Designing a nanobody against a zinc finger CHC2-type domain-containing protein

The starting design is a nanobody that lays its CDR3 loop across helices of the target, a zinc finger CHC2-type domain-containing protein, with CDR2 alongside.

Target sequence: MIASNRLRHARFRRTTIDFAAVNRVALPHLEPLCRRWLPGGRRIGAEWVCGNLRGEAGQSCKVNLRTGRWADFAAGQGGGDPVSLAAAVAGIGQAEAARNLARMLDIKVGGGW

Starting nanobody: EVQLVESGGGLVQAGGSLRLFCAASGFSDSKIIIAWLRQAPGKRREWVADIDSKGDTFYADSVKDRFTISRDNAKNTVSLQMNSLKPEDTAIYFCARGGDRFGVIFPHLDDGYDYWGQGTQVTVSS

Backbone model:
Amino acid sequence: MIASNRLRHARFRRTTIDFAAVNRVALPHLEPLCRRWLPGGRRIGAEWVCGNLRGEAGQSCKVNLRTGRWADFAAGQGGGDPVSLAAAVAGIGQAEAARNLARMLDIKVGGGW
Amino acid sequence: EVQLVESGGGLVQAGGSLRLFCAASGFSDSKIIIAWLRQAPGKRREWVADIDSKGDTFYADSVKDRFTISRDNAKNTVSLQMNSLKPEDTAIYFCARGGDRFGVIFPHLDDGYDYWGQGTQVTVSS
């Protein structure tokens, strides 16, 4: 009896990602994440500033460290949160980025709140 | 031609300390990330900490404030100082090199590492 309920909940949890929870937990870590992902950049005020999403030096790519909003103005790309930044930097979909980021930061996903 | 060799593992009582070393050889590229990962019996390998060529560090939450990764570029070694050890830290500890940008972005993905050491056993007794 208990085993069938666990299997059902496990499958539901695997297909459901709490993006808001992942982004909320990731946001306080955003400066060290940018230092890792965008190494040619530097912090200027509340923003991480670099040239592009490959992390080269320059000023045309900015990440707001308080909000997670970001833009690569030369490439015409942008996003609103750390998950979208991770997806863009890694070249993957946002669901895969959220799962990987959550695992990296040891965040429970797909569960209850 | 690239080799990573771990040392410093052993048996220690809970609350104790150990220092692990990873000796890197055959590297000609200074742009590398060296990570420590561990695998407990019956569990998946988990990322512990890493350090890049600029000395920037990142830690898994389970070891933050207890473990310190450091790098000696003159000796081509990376070390992991492990303090306040717990029985759940018992594992084989591996050093590994990030091989591409993808592994650098998500350190828990095993296929992001192109070179691995043989591992060193750490056992924490209660």

Numbering runs sequentially along each chain, with no antibody scheme, and residues are the binder's unless marked as the target's. In CDR3, the backbones of V104 and I105 hydrogen-bond to target R36 and W37, while F106 rests against target I92, N100 and L101. In CDR2, D50 forms a salt bridge with target R36.

All structures and outcomes here are computed, and none comes from an assay. Each mutant is built on and compared with the template, the best design so far.

1. If I105->V, H108->F and G112->S are the only differences from the starting design, does predicted binding stay the same? Result: No, it increases greatly, and this mutant becomes the template. V105 keeps isoleucine's contacts and adds target A86. F108 gives up histidine's hydrogen bond to target N100 but stays on target M104, which F106 also reaches as the binder shifts. S112 makes no lasting contact. A closer hydrophobic fit may explain the gain, though no substitution is tested alone.

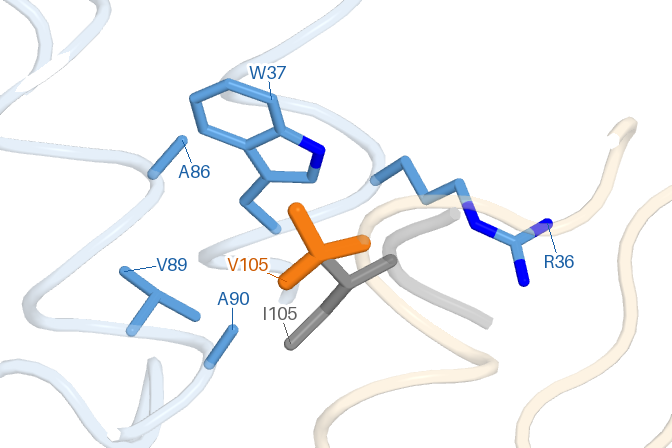
I105->V near target W37, A86, V89 and A90, with the old side chain gray, the new one orange and target residues blue. Each close-up shows one of several predicted models, with close polar atoms joined by dashes; the text follows the consensus of the predictions, so the two can differ.

2. Would F58->Q, F102->H, V105->L and F106->M hurt how the binder sticks? Result: Yes, they are predicted to hurt badly. In the template, F58 lies against target R36, and the other three cover a largely hydrophobic surface including target W37, I92 and L101. The mutant cannot be placed reliably, so a poorer fit after losing the phenyl rings is only an inference.

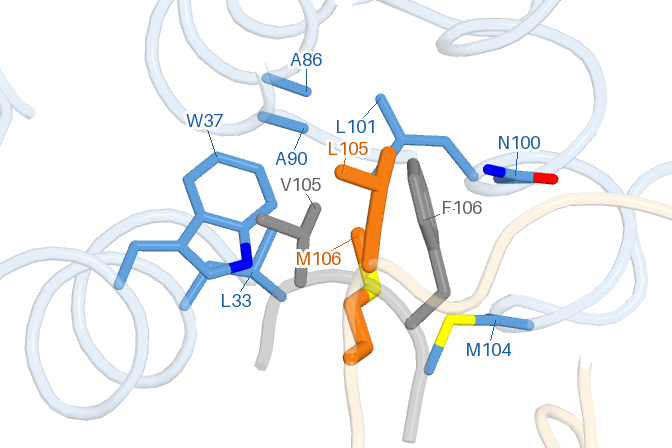
V105->L and F106->M beside target W37, A86, A90, L101 and M104.

3. Do K54->L, F106->R and F108->R improve recognition of the target? Result: No, predicted recognition worsens sharply. K54 only grazes the target, whereas both phenylalanines touch target M104. No dependable pose emerges, but charged arginines plausibly suit this greasy patch poorly.

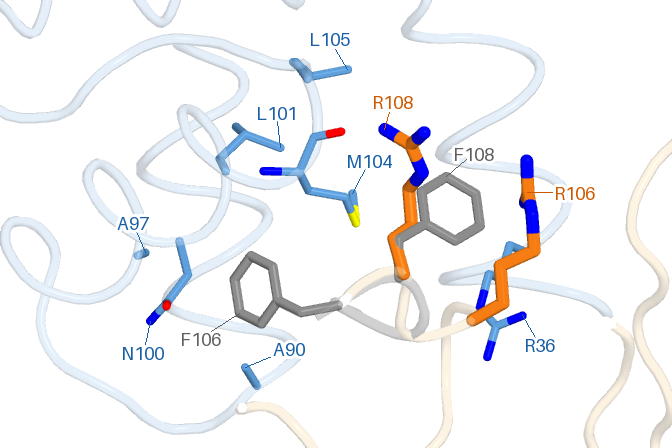
F106->R and F108->R, laid onto the template's pose, near target N100, L101 and M104.

4. If we make F58->M, F102->K and F108->H, do we lose affinity? Result: Yes, predicted affinity falls. The binder shifts, and position 102 leaves target I92 and N100 for target L53, R54 and V89. M58 and H108 keep their predecessors' partners and reach target W113, but L109 loses target M104. These mixed changes single out no cause.

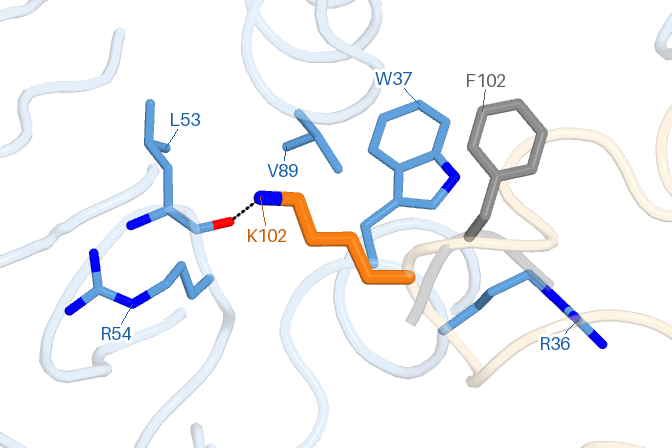
F102->K near target L53, R54 and V89, with the old binder laid onto the new pose.

5. Do S53->D, F58->M, R101->P and V104->P leave predicted binding better or worse? Result: Far worse. Proline has no backbone NH to donate, which may explain why position 104 loses its hydrogen bond to target R36. G103 loses its own as the binder shifts, and position 101 lets go of target V89 and A90. A new salt bridge from D56 to target R35 apparently cannot compensate.

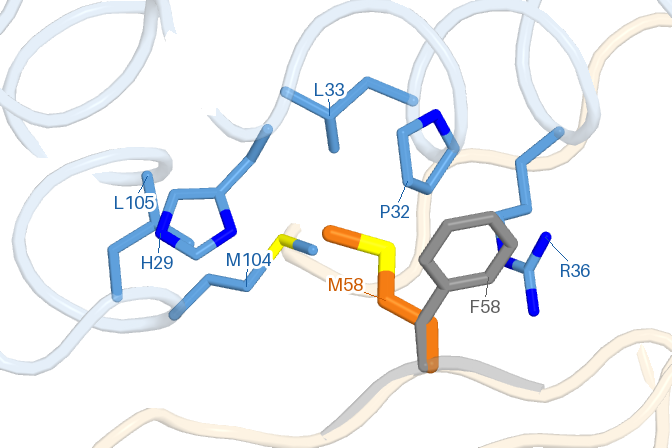
F58->M near target L33, R36 and M104, with the old binder overlaid on the new pose.

6. With only F58->N and P107->S changed, is binding expected to stay the same? Result: No, it drops steeply. Both original rings lie against target R36. The mutant's placement is uncertain, but small polar side chains probably cradle that arginine less well.

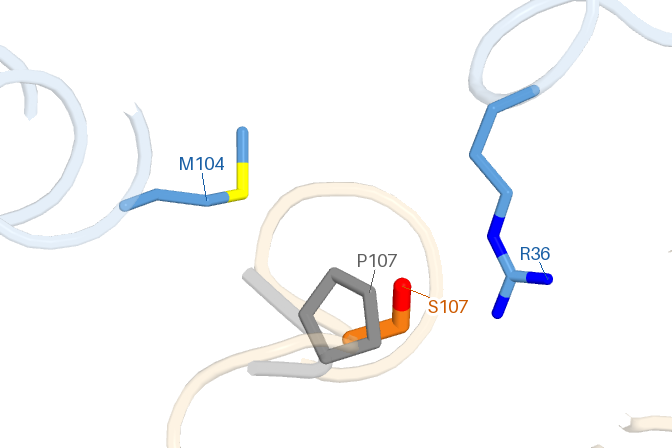
P107->S beside target R36 and M104.

7. Would D52->T and K54->R hurt the binder's grip? Result: No, they are predicted to help, and both enter the template. T52 rests on target R36, where aspartate has no stable contact. Position 54 merely brushes the target before and after, so the added packing seems the likelier cause, although the two are not separated.

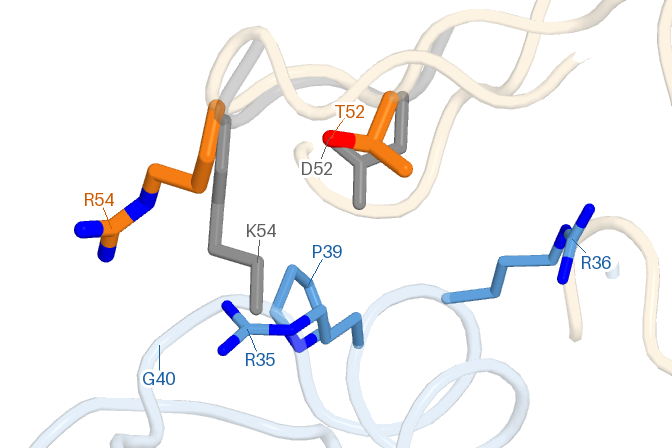
D52->T and K54->R near target R36, P39 and G40, with the old binder laid onto the new pose.

8. Do S53->N, F102->M, F108->S and D111->A confer better recognition? Result: No, modelled recognition is much worse. A111 cannot keep aspartate's salt bridge to target R103. S108 scarcely reaches target M104, whereas phenylalanine spans target M104, K108 and W113. Both losses plausibly contribute.

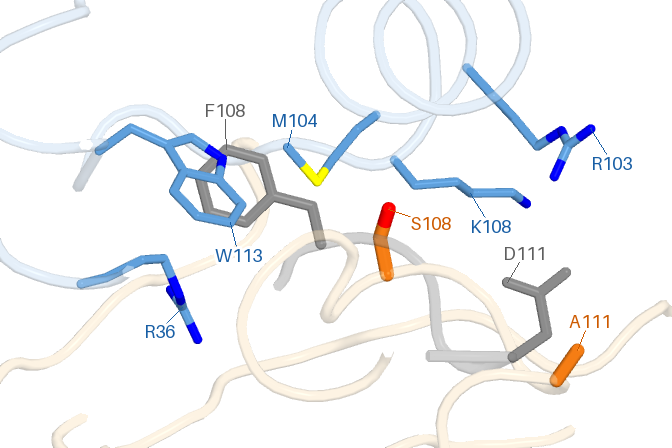
F108->S and D111->A beside target R103, M104, K108 and W113.

9. If we make D56->N, F102->L, V105->I and D111->G, do we lose affinity? Result: Yes, computed affinity falls a long way. The salt bridge to target R103 disappears again, the binder shifts, and F106 leaves target I92. I105 touches the same residues as valine, so its contacts do not explain the drop.

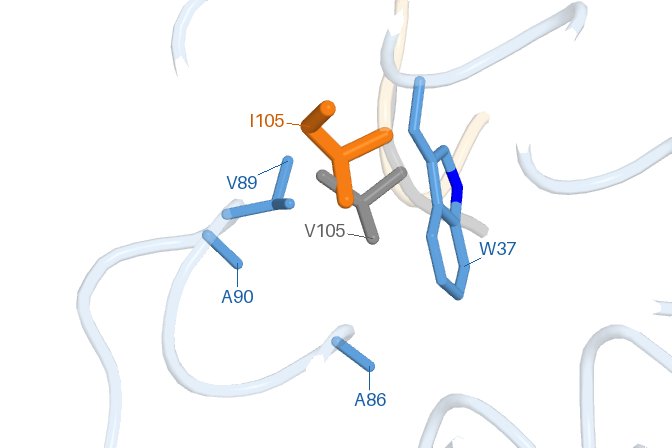
V105->I among target W37, A86, V89 and A90.

10. Is predicted binding better or worse with I33->Y, F102->L and D110->P? Result: Worse. Y33 trades packing against target R36 for a hydrogen bond to it, and position 102 moves from target A90 and G91 to target I92. P107 loses target M104. Position 110 stays off the target, though proline might constrain the loop.

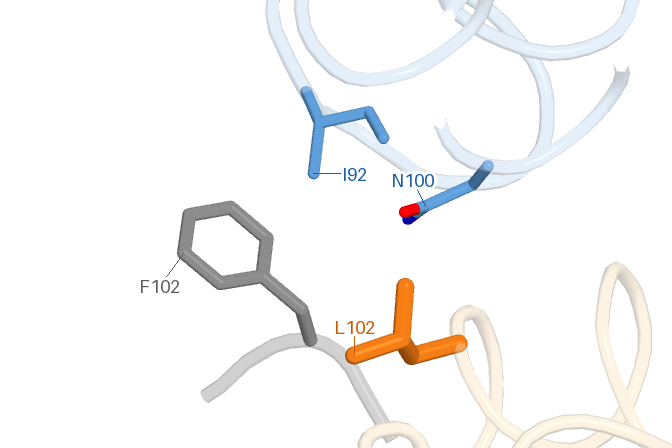
F102->L near target I92 and N100, with the old binder overlaid on the new pose.

11. If D56->Y, F58->Q and F108->M are the only substitutions, does predicted binding hold steady? Result: No, it decreases. F58 spreads over target P32, R35, R36 and W113, while Q58 only skims target R36. Y56 gains target P39 and M108 keeps much of phenylalanine's footprint, making position 58 the likeliest cause.

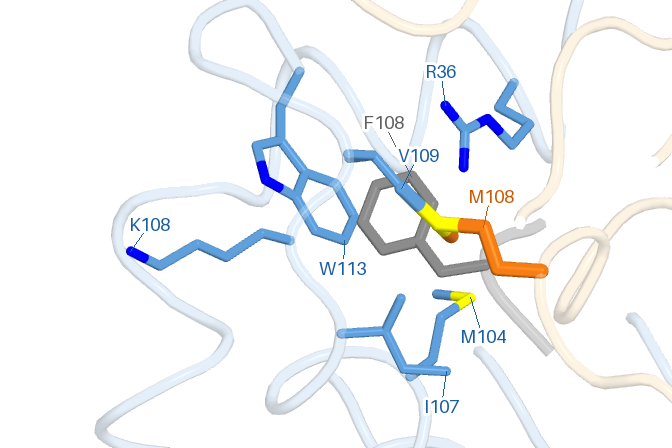
F108->M beside target M104, I107, K108 and W113.

12. Would S53->E, F58->L and L109->V hurt how the binder sticks? Result: Yes, they are predicted to hurt. L109 lies along target N100, R103 and M104, but the shorter valine hardly reaches that helix. L58 keeps target R36 as the binder shifts, while F106 and F108 shed contacts. Looser CDR3 packing may be responsible.

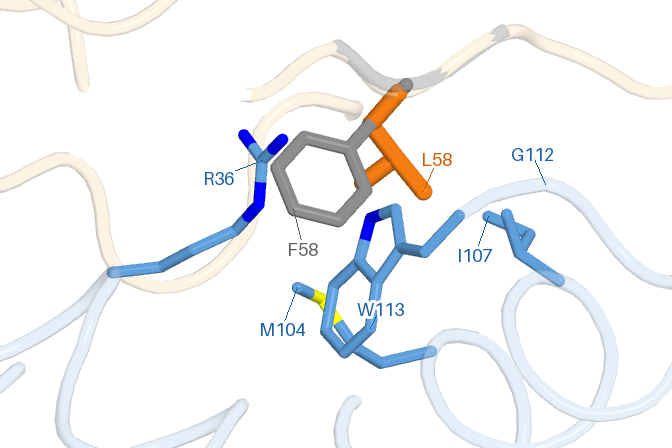
F58->L near target R36, I107 and W113, with the old binder laid onto the new pose.

13. Do I33->F, F58->M and L109->F improve recognition? Result: No, predicted recognition worsens. F33 loosens contact with target R36, and M58 retains only that arginine from phenylalanine's partners. F109 exchanges target N100 for target I107, and F106, P107 and F108 each lose contact area, suggesting a less snug loop.

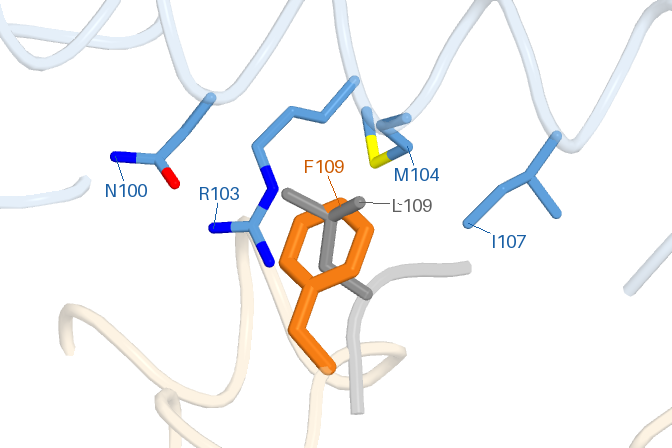
L109->F beside target N100, R103, M104 and I107.

14. If we make K31->S, R101->L, F102->R and F108->H, do we lose affinity? Result: No, we are predicted to gain it, and this mutant becomes the template. R102 replaces packing on target A90 and G91 with a salt bridge to target E96. Position 101, previously free, now covers target A90 with leucine. These gains may outweigh losing K31's hydrogen bonds to the target backbone. H108 stays on target M104 and W113, but it also appears in mutant 4, so its own effect is unclear.

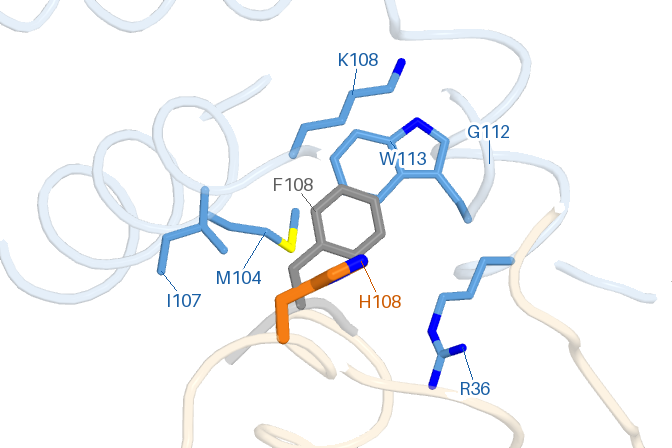
F108->H beside target M104, I107 and W113.

15. Do I33->Y and F58->M leave predicted binding better or worse? Result: Far worse. Local contacts explain little: position 33 still grazes target R36, and M58 keeps it while adding target W113. However, the binder shifts, L101 leaves target A90, and R44 and R54 approach target R103 and R35 respectively, where like charges may repel.

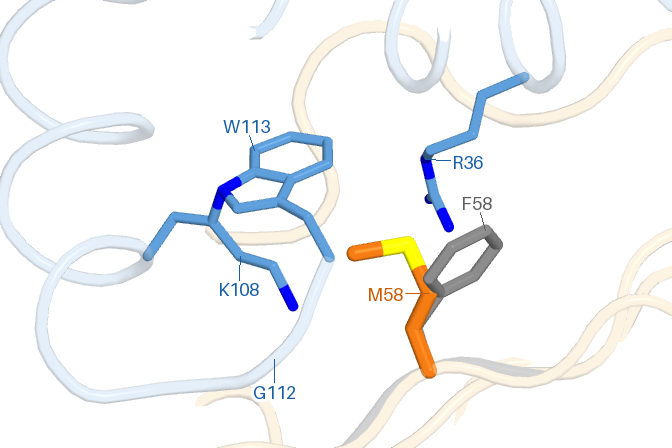
F58->M near target R36 and W113, with the old binder overlaid on the new pose.

16. With F58->L, L101->I and F106->Y as the only differences, does predicted binding remain the same? Result: No, it decreases greatly. F106 nestles among target I92, A97, N100, L101 and M104, where burying a hydroxyl could be costly. Without a trustworthy pose, the other substitutions remain suspects too.

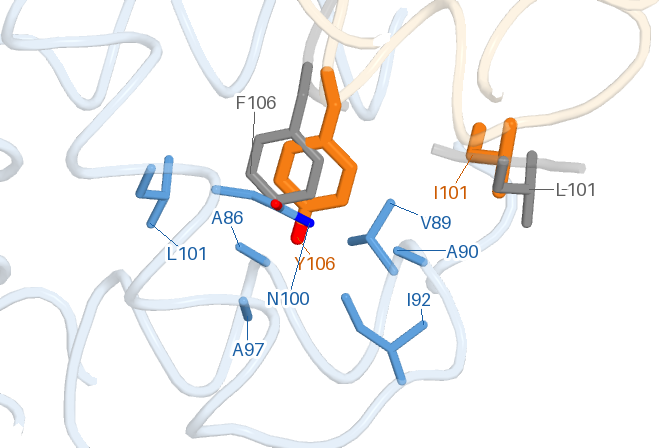
F106->Y and L101->I near target A90, I92, A97, N100 and L101.

The best design is mutant 14, predicted to bind far better than the start. It carries K31->S, D52->T, K54->R, R101->L, F102->R, I105->V and G112->S, with position 108 back at histidine.

Final nanobody: EVQLVESGGGLVQAGGSLRLFCAASGFSDSSIIIAWLRQAPGKRREWVADITSRGDTFYADSVKDRFTISRDNAKNTVSLQMNSLKPEDTAIYFCARGGDLRGVVFPHLDDSYDYWGQGTQVTVSS

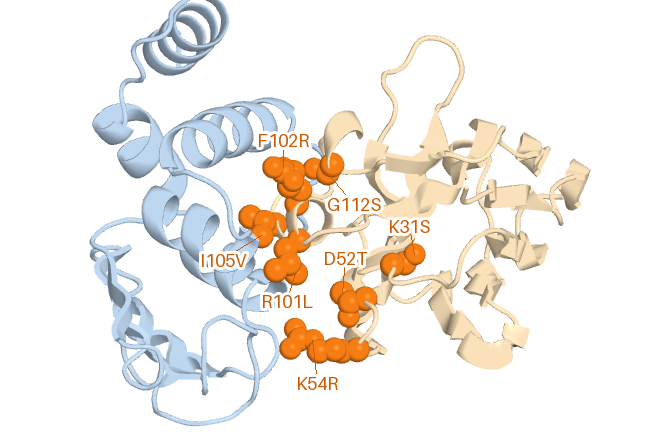
The final complex, with the target pale blue, the binder pale orange and side chains that differ from the start as orange spheres.

The predictions favor a hydrophobic CDR3 core with charged partners at its edges, although substitutions always come in groups, so individual roles are inferred. The core has a compact V105 against target W37, A86, V89 and A90, and a nonpolar ring at 106. Leucine at 101 covers target A90, while phenylalanine or histidine at 108 and leucine at 109 cover target M104. At the edges, R102 pairs with target E96 and D111 with target R103. Target R36 is held by the D50 salt bridge, the backbones of G103 and V104, and the rings of F58 and P107.

The predictions disfavor replacing F58 or F106, since every mutant that does so fares worse. They also argue against proline at 104, small polar residues at 107 or 108, resizing L109 and removing the negative charge at 111.